The binder covered a surface made mostly of β-strands, with a few adjoining loops, on a zinc finger ZPR1-type domain-containing protein from Sulfolobaceae. Aliphatic and aromatic side chains lay there among acidic and basic ones.

The target sequence, possibly one domain of the protein: MTVSEEPKVIFEETLICPVCKSKTLKAVDYLYNTPHTGKLVLSNWYCENCGYKFRDVKPYETREPKLVEMKIENEDDLSALVYRSAFAKIVIPELGIEIEPAGMSQGYISTIEGILEILLDQVGNFCDKECEDRIRSAMEGKIKFTLIIEDESGLSFIKSEKASTRPLILTNSD

The starting design, a 75-residue minibinder: NELAYLKIYSMARFMKNALKIFLNDLKEKGGKLSEKELEEYEETFQNTFEVMFDIFKEYNIPEEEGLEFFIKYFQ

The two are predicted to dock like this:
Amino acid sequence: MTVSEEPKVIFEETLICPVCKSKTLKAVDYLYNTPHTGKLVLSNWYCENCGYKFRDVKPYETREPKLVEMKIENEDDLSALVYRSAFAKIVIPELGIEIEPAGMSQGYISTIEGILEILLDQVGNFCDKECEDRIRSAMEGKIKFTLIIEDESGLSFIKSEKASTRPLILTNSD
Amino acid sequence: NELAYLKIYSMARFMKNALKIFLNDLKEKGGKLSEKELEEYEETFQNTFEVMFDIFKEYNIPEEEGLEFFIKYFQ
């Protein structure tokens, strides 16, 4: 019978409570590190002044930069769901599209078709009418293309059996 | 230095939760908070950053590197 390791305190601070604004929030986080469940962070925060409580359990994941790639070859592929984090660069080589990360803006969930629609709004500064028509044709499944997501945060994914993921190789090593 | 980065991860989660509380308060008050209320939230966020920078100092983590890690998990 496998036994979980005892929890280890990894964070213990007195912070300003975000509810009552007194410096009375006792914030304690624990790490459970087991071979069967992986690393879990348990948060147990309590404010001694106002009674605010926050308790949570979340997997601690070490996220490495990744590249996600999928070839879109037919209309059905356009229905695949994508999560794009705010840190992801989108590249579609066949359409000449490179969209830099949005920075501190929110990530989003969309279909691949929906991503192309969003890109139409964003590439108007870089894209003439022929370019826009190519993107619309891709949205209709008339053009085969490759969707590449380069995500330094490692959070982005494409929900499809045709999607592949590999480590993101940085070309600048300063 | 794994312990230092676990602490930075915890600070990112705390800041995200504190931001949620701020945004909910703002929403419940129709997008309007008093100057005093805004200052109190600003002090809360400032204190959180001060604790995080103290962690960087205590564990000899370059500020740029520590901030990059914080941003990765703050979202």

The structures and binding effects described here all came from computer prediction, so they are plausible estimates rather than measurements.

At the start, the binder's first helix ran across the strands, from the target's Ile10 and Phe11 to its Trp45 and Tyr52. The second helix lay along the target's stretch from Glu13 to Lys21, and the third reached its backbone at Glu61 and Arg63. Each step mutated the working design, meaning the best variant so far, and was judged against it.

## Step 1: F69L

With F69L, in the third helix, predicted affinity rose. Phenylalanine had only grazed the target's Tyr60, and leucine made no lasting contact. Elsewhere, the binder's Leu6 gained packing against target Leu31, while its Tyr9 and Tyr73 gained hydrogen bonds to the target's Pro59 backbone and Tyr60, respectively. The smaller side chain may have let these residues settle closer. The mutation was kept.

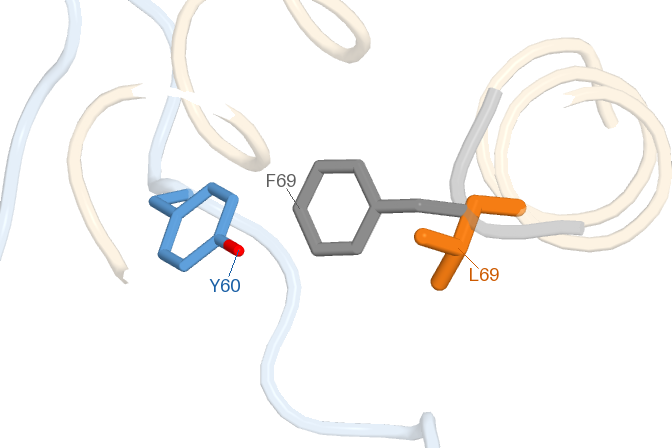
F69L beside target Tyr60, with the old side chain in gray, the new one in orange and the target in blue. Dashes in these pictures mark polar contacts in a single prediction; a bond that most other predictions lack is treated as absent in the text.

## Step 2: R13Y

R13Y, in the first helix, made predicted affinity fall sharply. Arginine had formed a salt bridge with the target's Asp56, hydrogen-bonded to its Ser43 and rested against its Lys58. The variant could not be placed reliably, so tyrosine's contacts were unknown, but a bulky, rigid ring probably fitted this polar spot poorly. Arg13 stayed.

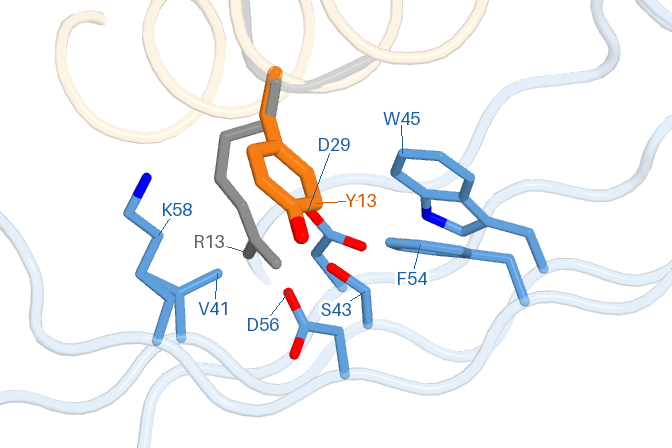
R13Y laid onto the earlier design's pose, near target Ser43, Asp56 and Lys58.

## Step 3: K16R and T44V

K16R in the first helix and T44V in the second came together, and predicted affinity rose. Neither lysine nor arginine at position 16 held a steady target contact. Val44 retained threonine's packing against the target's Ile16 and Pro18 and also reached its Lys21. Exchanging a hydroxyl for a methyl plausibly suited that largely nonpolar patch, but neither mutation was tested alone, so the credit could not be assigned. Both were carried forward.

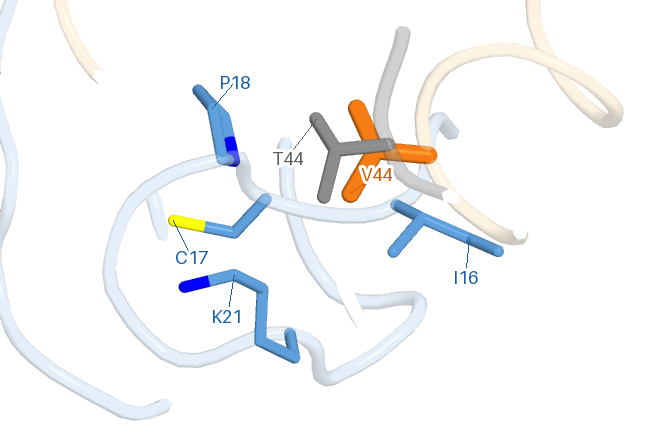
T44V with target Ile16, Cys17, Pro18 and Lys21.

## Step 4: L3Q

Predicted affinity fell steeply with L3Q, near the start of the first helix. Leucine had rested on the target's Ile10, whereas glutamine found no stable partner. The hydrogen bond from binder Lys7 to the backbone of Ile10 also disappeared, suggesting that one hydrophobic contact had steadied this end of the helix. The mutation was dropped.

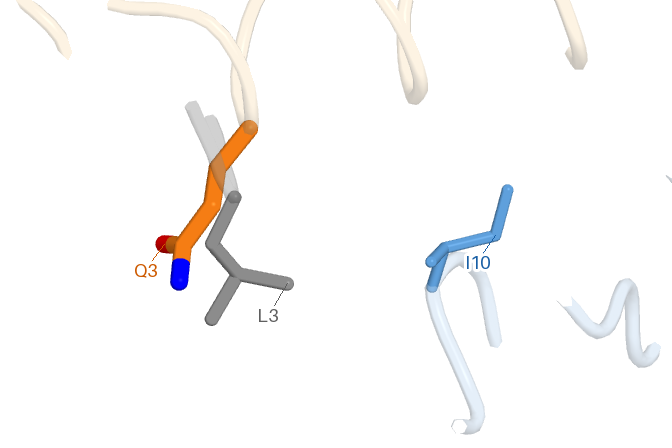
L3Q next to target Ile10.

## Step 5: K7I

One helical turn along, K7I brought a large fall in predicted affinity. Lysine had done two jobs, lying against the target's Phe11 and hydrogen-bonding to its Ile10 backbone. Isoleucine's short, branched side chain cannot donate such a bond. That was a likely cause, although the variant's placement was too uncertain to confirm it. The working design retained Lys7.

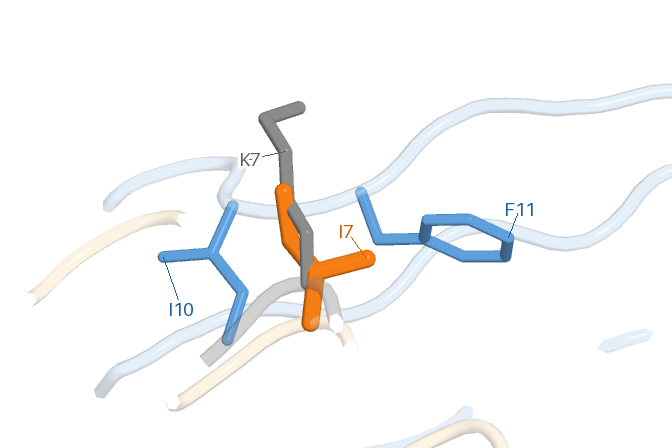
K7I beside target Ile10 and Phe11.

## Step 6: E2F

When E2F was made at the tip of the first helix, predicted affinity fell markedly. Glutamate's salt bridge with target Lys39 gave way to phenylalanine packing against target Tyr60, and the binder shifted. Its Leu6 lost contact with the target's Ile10 and Leu31, and its Lys7 lost the backbone hydrogen bond. The charge pair may have helped keep the helix in register. Glu2 remained.

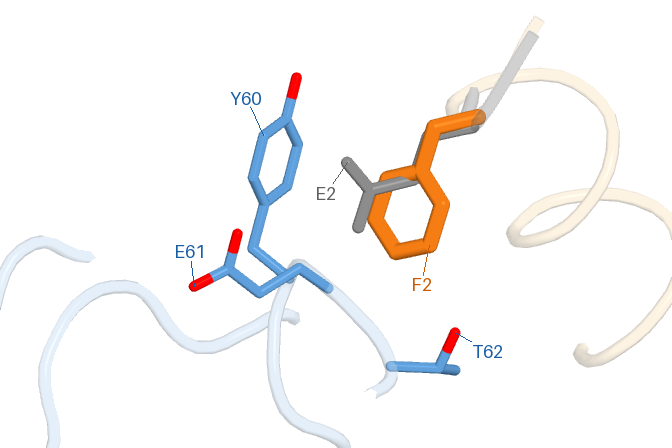
E2F near target Tyr60, Glu61 and Thr62, with the old binder laid onto the new pose.

## Step 7: E43L

E43L, in the second helix, left predicted affinity essentially unchanged. Glutamate and leucine both merely brushed the target's Ile16. A hydrophobic side chain generally pays off when it becomes buried, and this position seemed too peripheral for that. The mutation was not adopted.

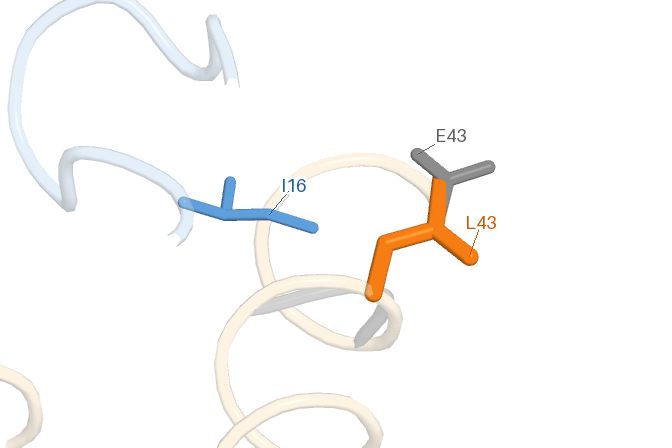
E43L by target Ile16, with the old binder superimposed on the new pose.

## Step 8: D54R

Predicted affinity rose after D54R, a charge reversal farther along the second helix. Aspartate had lacked a steady partner, but the longer, positive arginine formed a salt bridge with the target's Glu13. The binder's Tyr5 also picked up contact with target Arg63. Pairing opposite charges was the likeliest source of the gain, and Arg54 joined the working design.

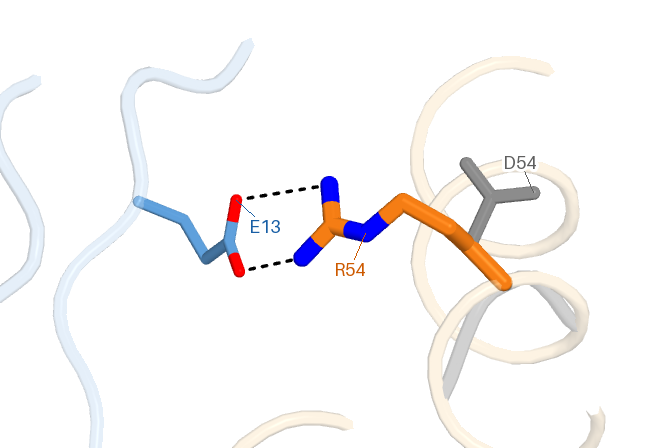
D54R and target Glu13, with the old binder laid onto the new pose.

## Step 9: L3K

L3K put a lysine early in the first helix, and predicted affinity fell. Like glutamine, lysine failed to maintain leucine's contact with target Ile10, and binder Tyr5 parted from target Arg63. A flexible chain with a charged tip apparently could not reproduce leucine's fit. Leu3 was retained.

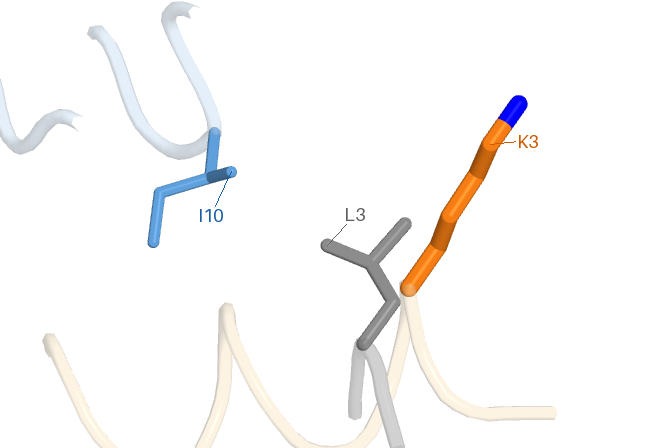
L3K alongside target Ile10.

## Step 10: V44W

With V44W, in the second helix, predicted affinity held about level. Valine had touched the target's Ile16, Pro18 and Lys21. Tryptophan kept only Ile16, adding a hydrogen bond to its backbone, while binder Phe22 took up the other two. However, binder Asn47 lost its own bond to that backbone, and binder Tyr5 left target Arg63. Gains and losses seemed to cancel, and Val44 stayed.

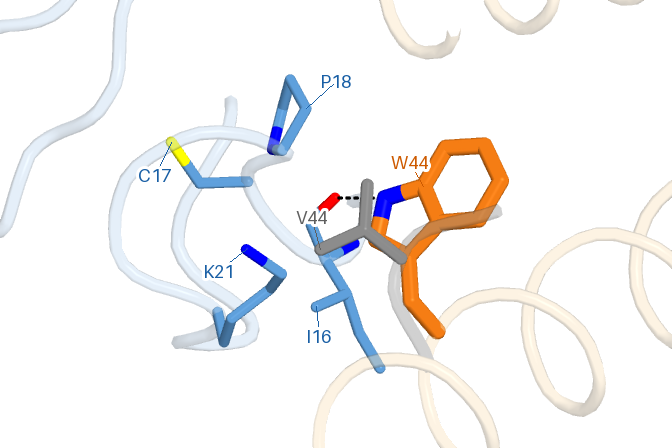
V44W among target Ile16, Cys17, Pro18 and Lys21.

## Step 11: R13K

R13K preserved a positive charge in the first helix, and predicted affinity rose. In the working design, arginine had paired with the target's Asp29 and Asp56 and hydrogen-bonded to its Ser43. Lysine kept the last two, gave up Asp29 and leaned against target Trp45. The contact between binder Tyr5 and target Arg63 was lost. A slimmer side chain may have fitted well enough to outweigh the missing salt bridge. Lys13 was carried forward.

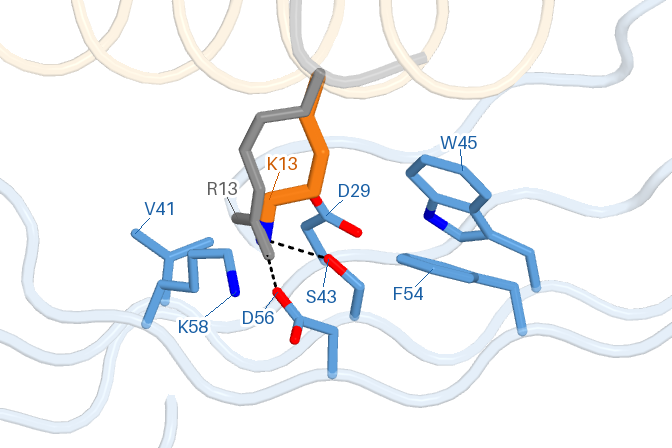
R13K amid target Asp29, Ser43, Trp45 and Asp56.

## Step 12: L3I

Replacing leucine with its isomer in L3I made predicted affinity fall. Isoleucine, though similarly hydrophobic, did not sustain the contact with target Ile10. It branches closer to the backbone, so this result and those for glutamine and lysine together suggested a need for leucine's particular shape. The working design was left as it was.

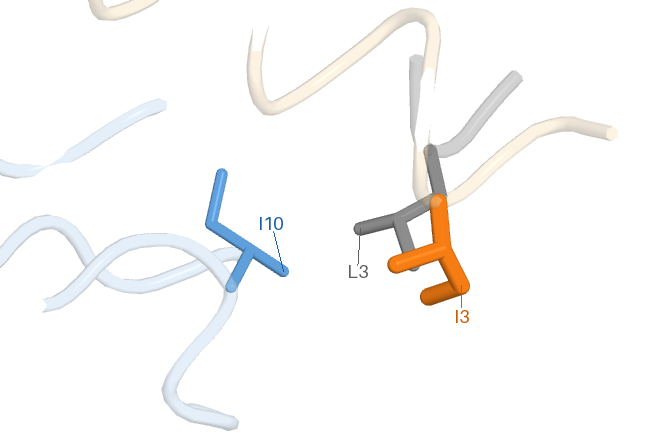
L3I near target Ile10.

## Step 13: V51E

A steep fall in predicted affinity followed V51E, in the second helix. Valine had nestled against the target's Glu13 and Leu15. No trustworthy arrangement emerged for the variant, but glutamate would presumably have put a negative charge beside both another acid and a hydrophobic side chain. The mutation was discarded.

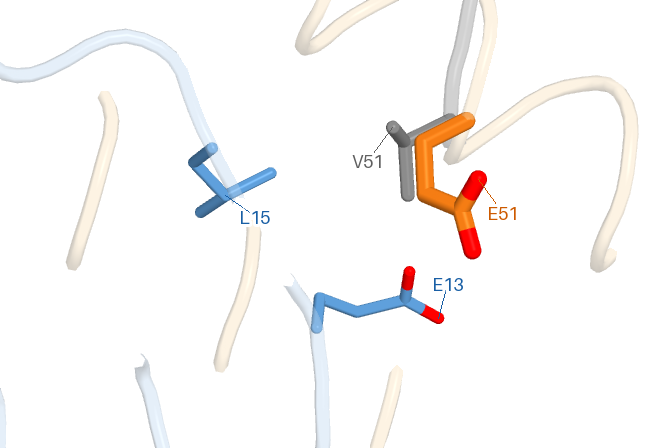
V51E laid onto the earlier design's pose, beside target Glu13 and Leu15.

## Step 14: K13N

K13N placed a short, neutral amide in the first helix, and predicted affinity rose. Lysine's contacts with the target's Ser43, Trp45 and Asp56 vanished, and asparagine simply lay against target Lys58. Binder Arg16 also came near that lysine, normally an unfavorable meeting of like charges. These contacts did not explain the gain, although reduced bulk would fit the order of all four residues seen at position 13. Asn13 was kept.

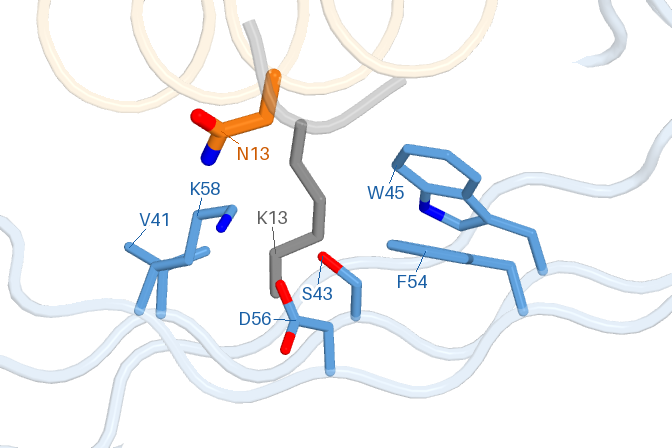
K13N with target Ser43, Trp45, Asp56 and Lys58.

## Step 15: N17M

Predicted affinity scarcely moved with N17M, in the first helix. Methionine preserved asparagine's packing against the target's Trp45 and Phe54 but lost the hydrogen bond to its Tyr52. A more hydrophobic contact with the rings may have offset that loss. Asn17 remained.

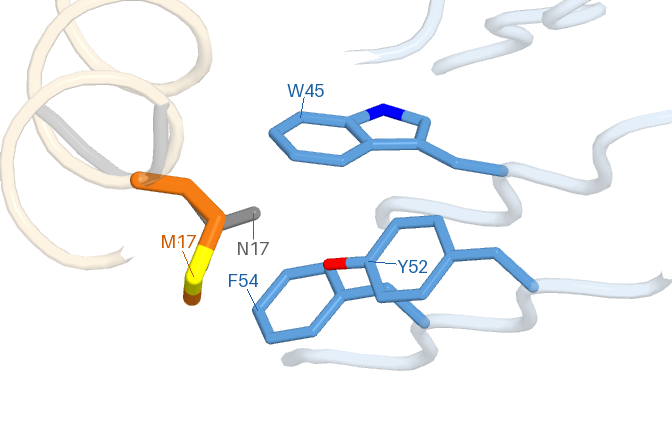
N17M by target Trp45, Tyr52 and Phe54, with the old binder laid onto the new pose.

## The final design

The best design came from step 14. It differed from the start by R13N, K16R, T44V, D54R and F69L, had much higher predicted affinity, and formed a confidently modelled interface.

Its sequence: NELAYLKIYSMANFMRNALKIFLNDLKEKGGKLSEKELEEYEEVFQNTFEVMFRIFKEYNIPEEEGLELFIKYFQ

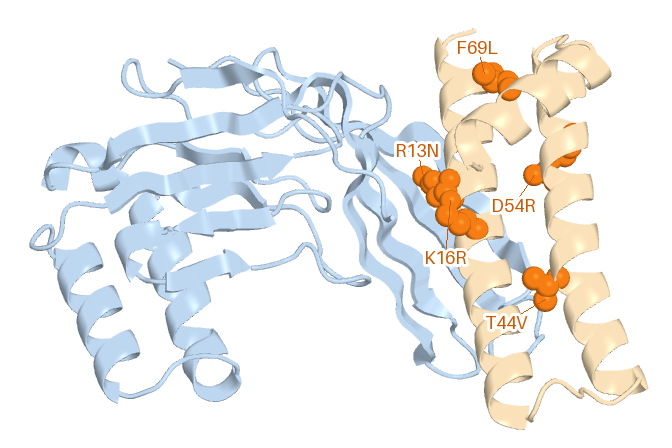
The final complex, with the target in pale blue, the binder in pale orange and side chains that differ from the start as orange spheres.

## What the predictions favored

The predictions favored a first helix anchored near its start: acidic Glu2 facing target Lys39, Leu3 fitted against target Ile10, and Lys7 reaching the target's Phe11 and Ile10 backbone. Binder position 13 did best with small, polar asparagine, while position 17 accepted asparagine or methionine. The binder's Leu6, Tyr9, Phe14, Ile21 and Tyr73 supplied further aliphatic and aromatic packing, though none was varied.

On the second helix, the favored residues were nonpolar Val44 by the target's Ile16 and Pro18 (introduced together with binder Arg16), compact, uncharged Val51 by target Leu15, and positive Arg54 opposite target Glu13. On the third, leucine was preferred to phenylalanine at position 69.

The changes to avoid in the binder were aromatic rings at positions 2 and 13, replacement of Leu3 even by its isomer, loss of the hydrogen-bond donor at 7, and an acid at 51. Extra hydrophobic surface at 17, 43 or 44 brought no further predicted benefit.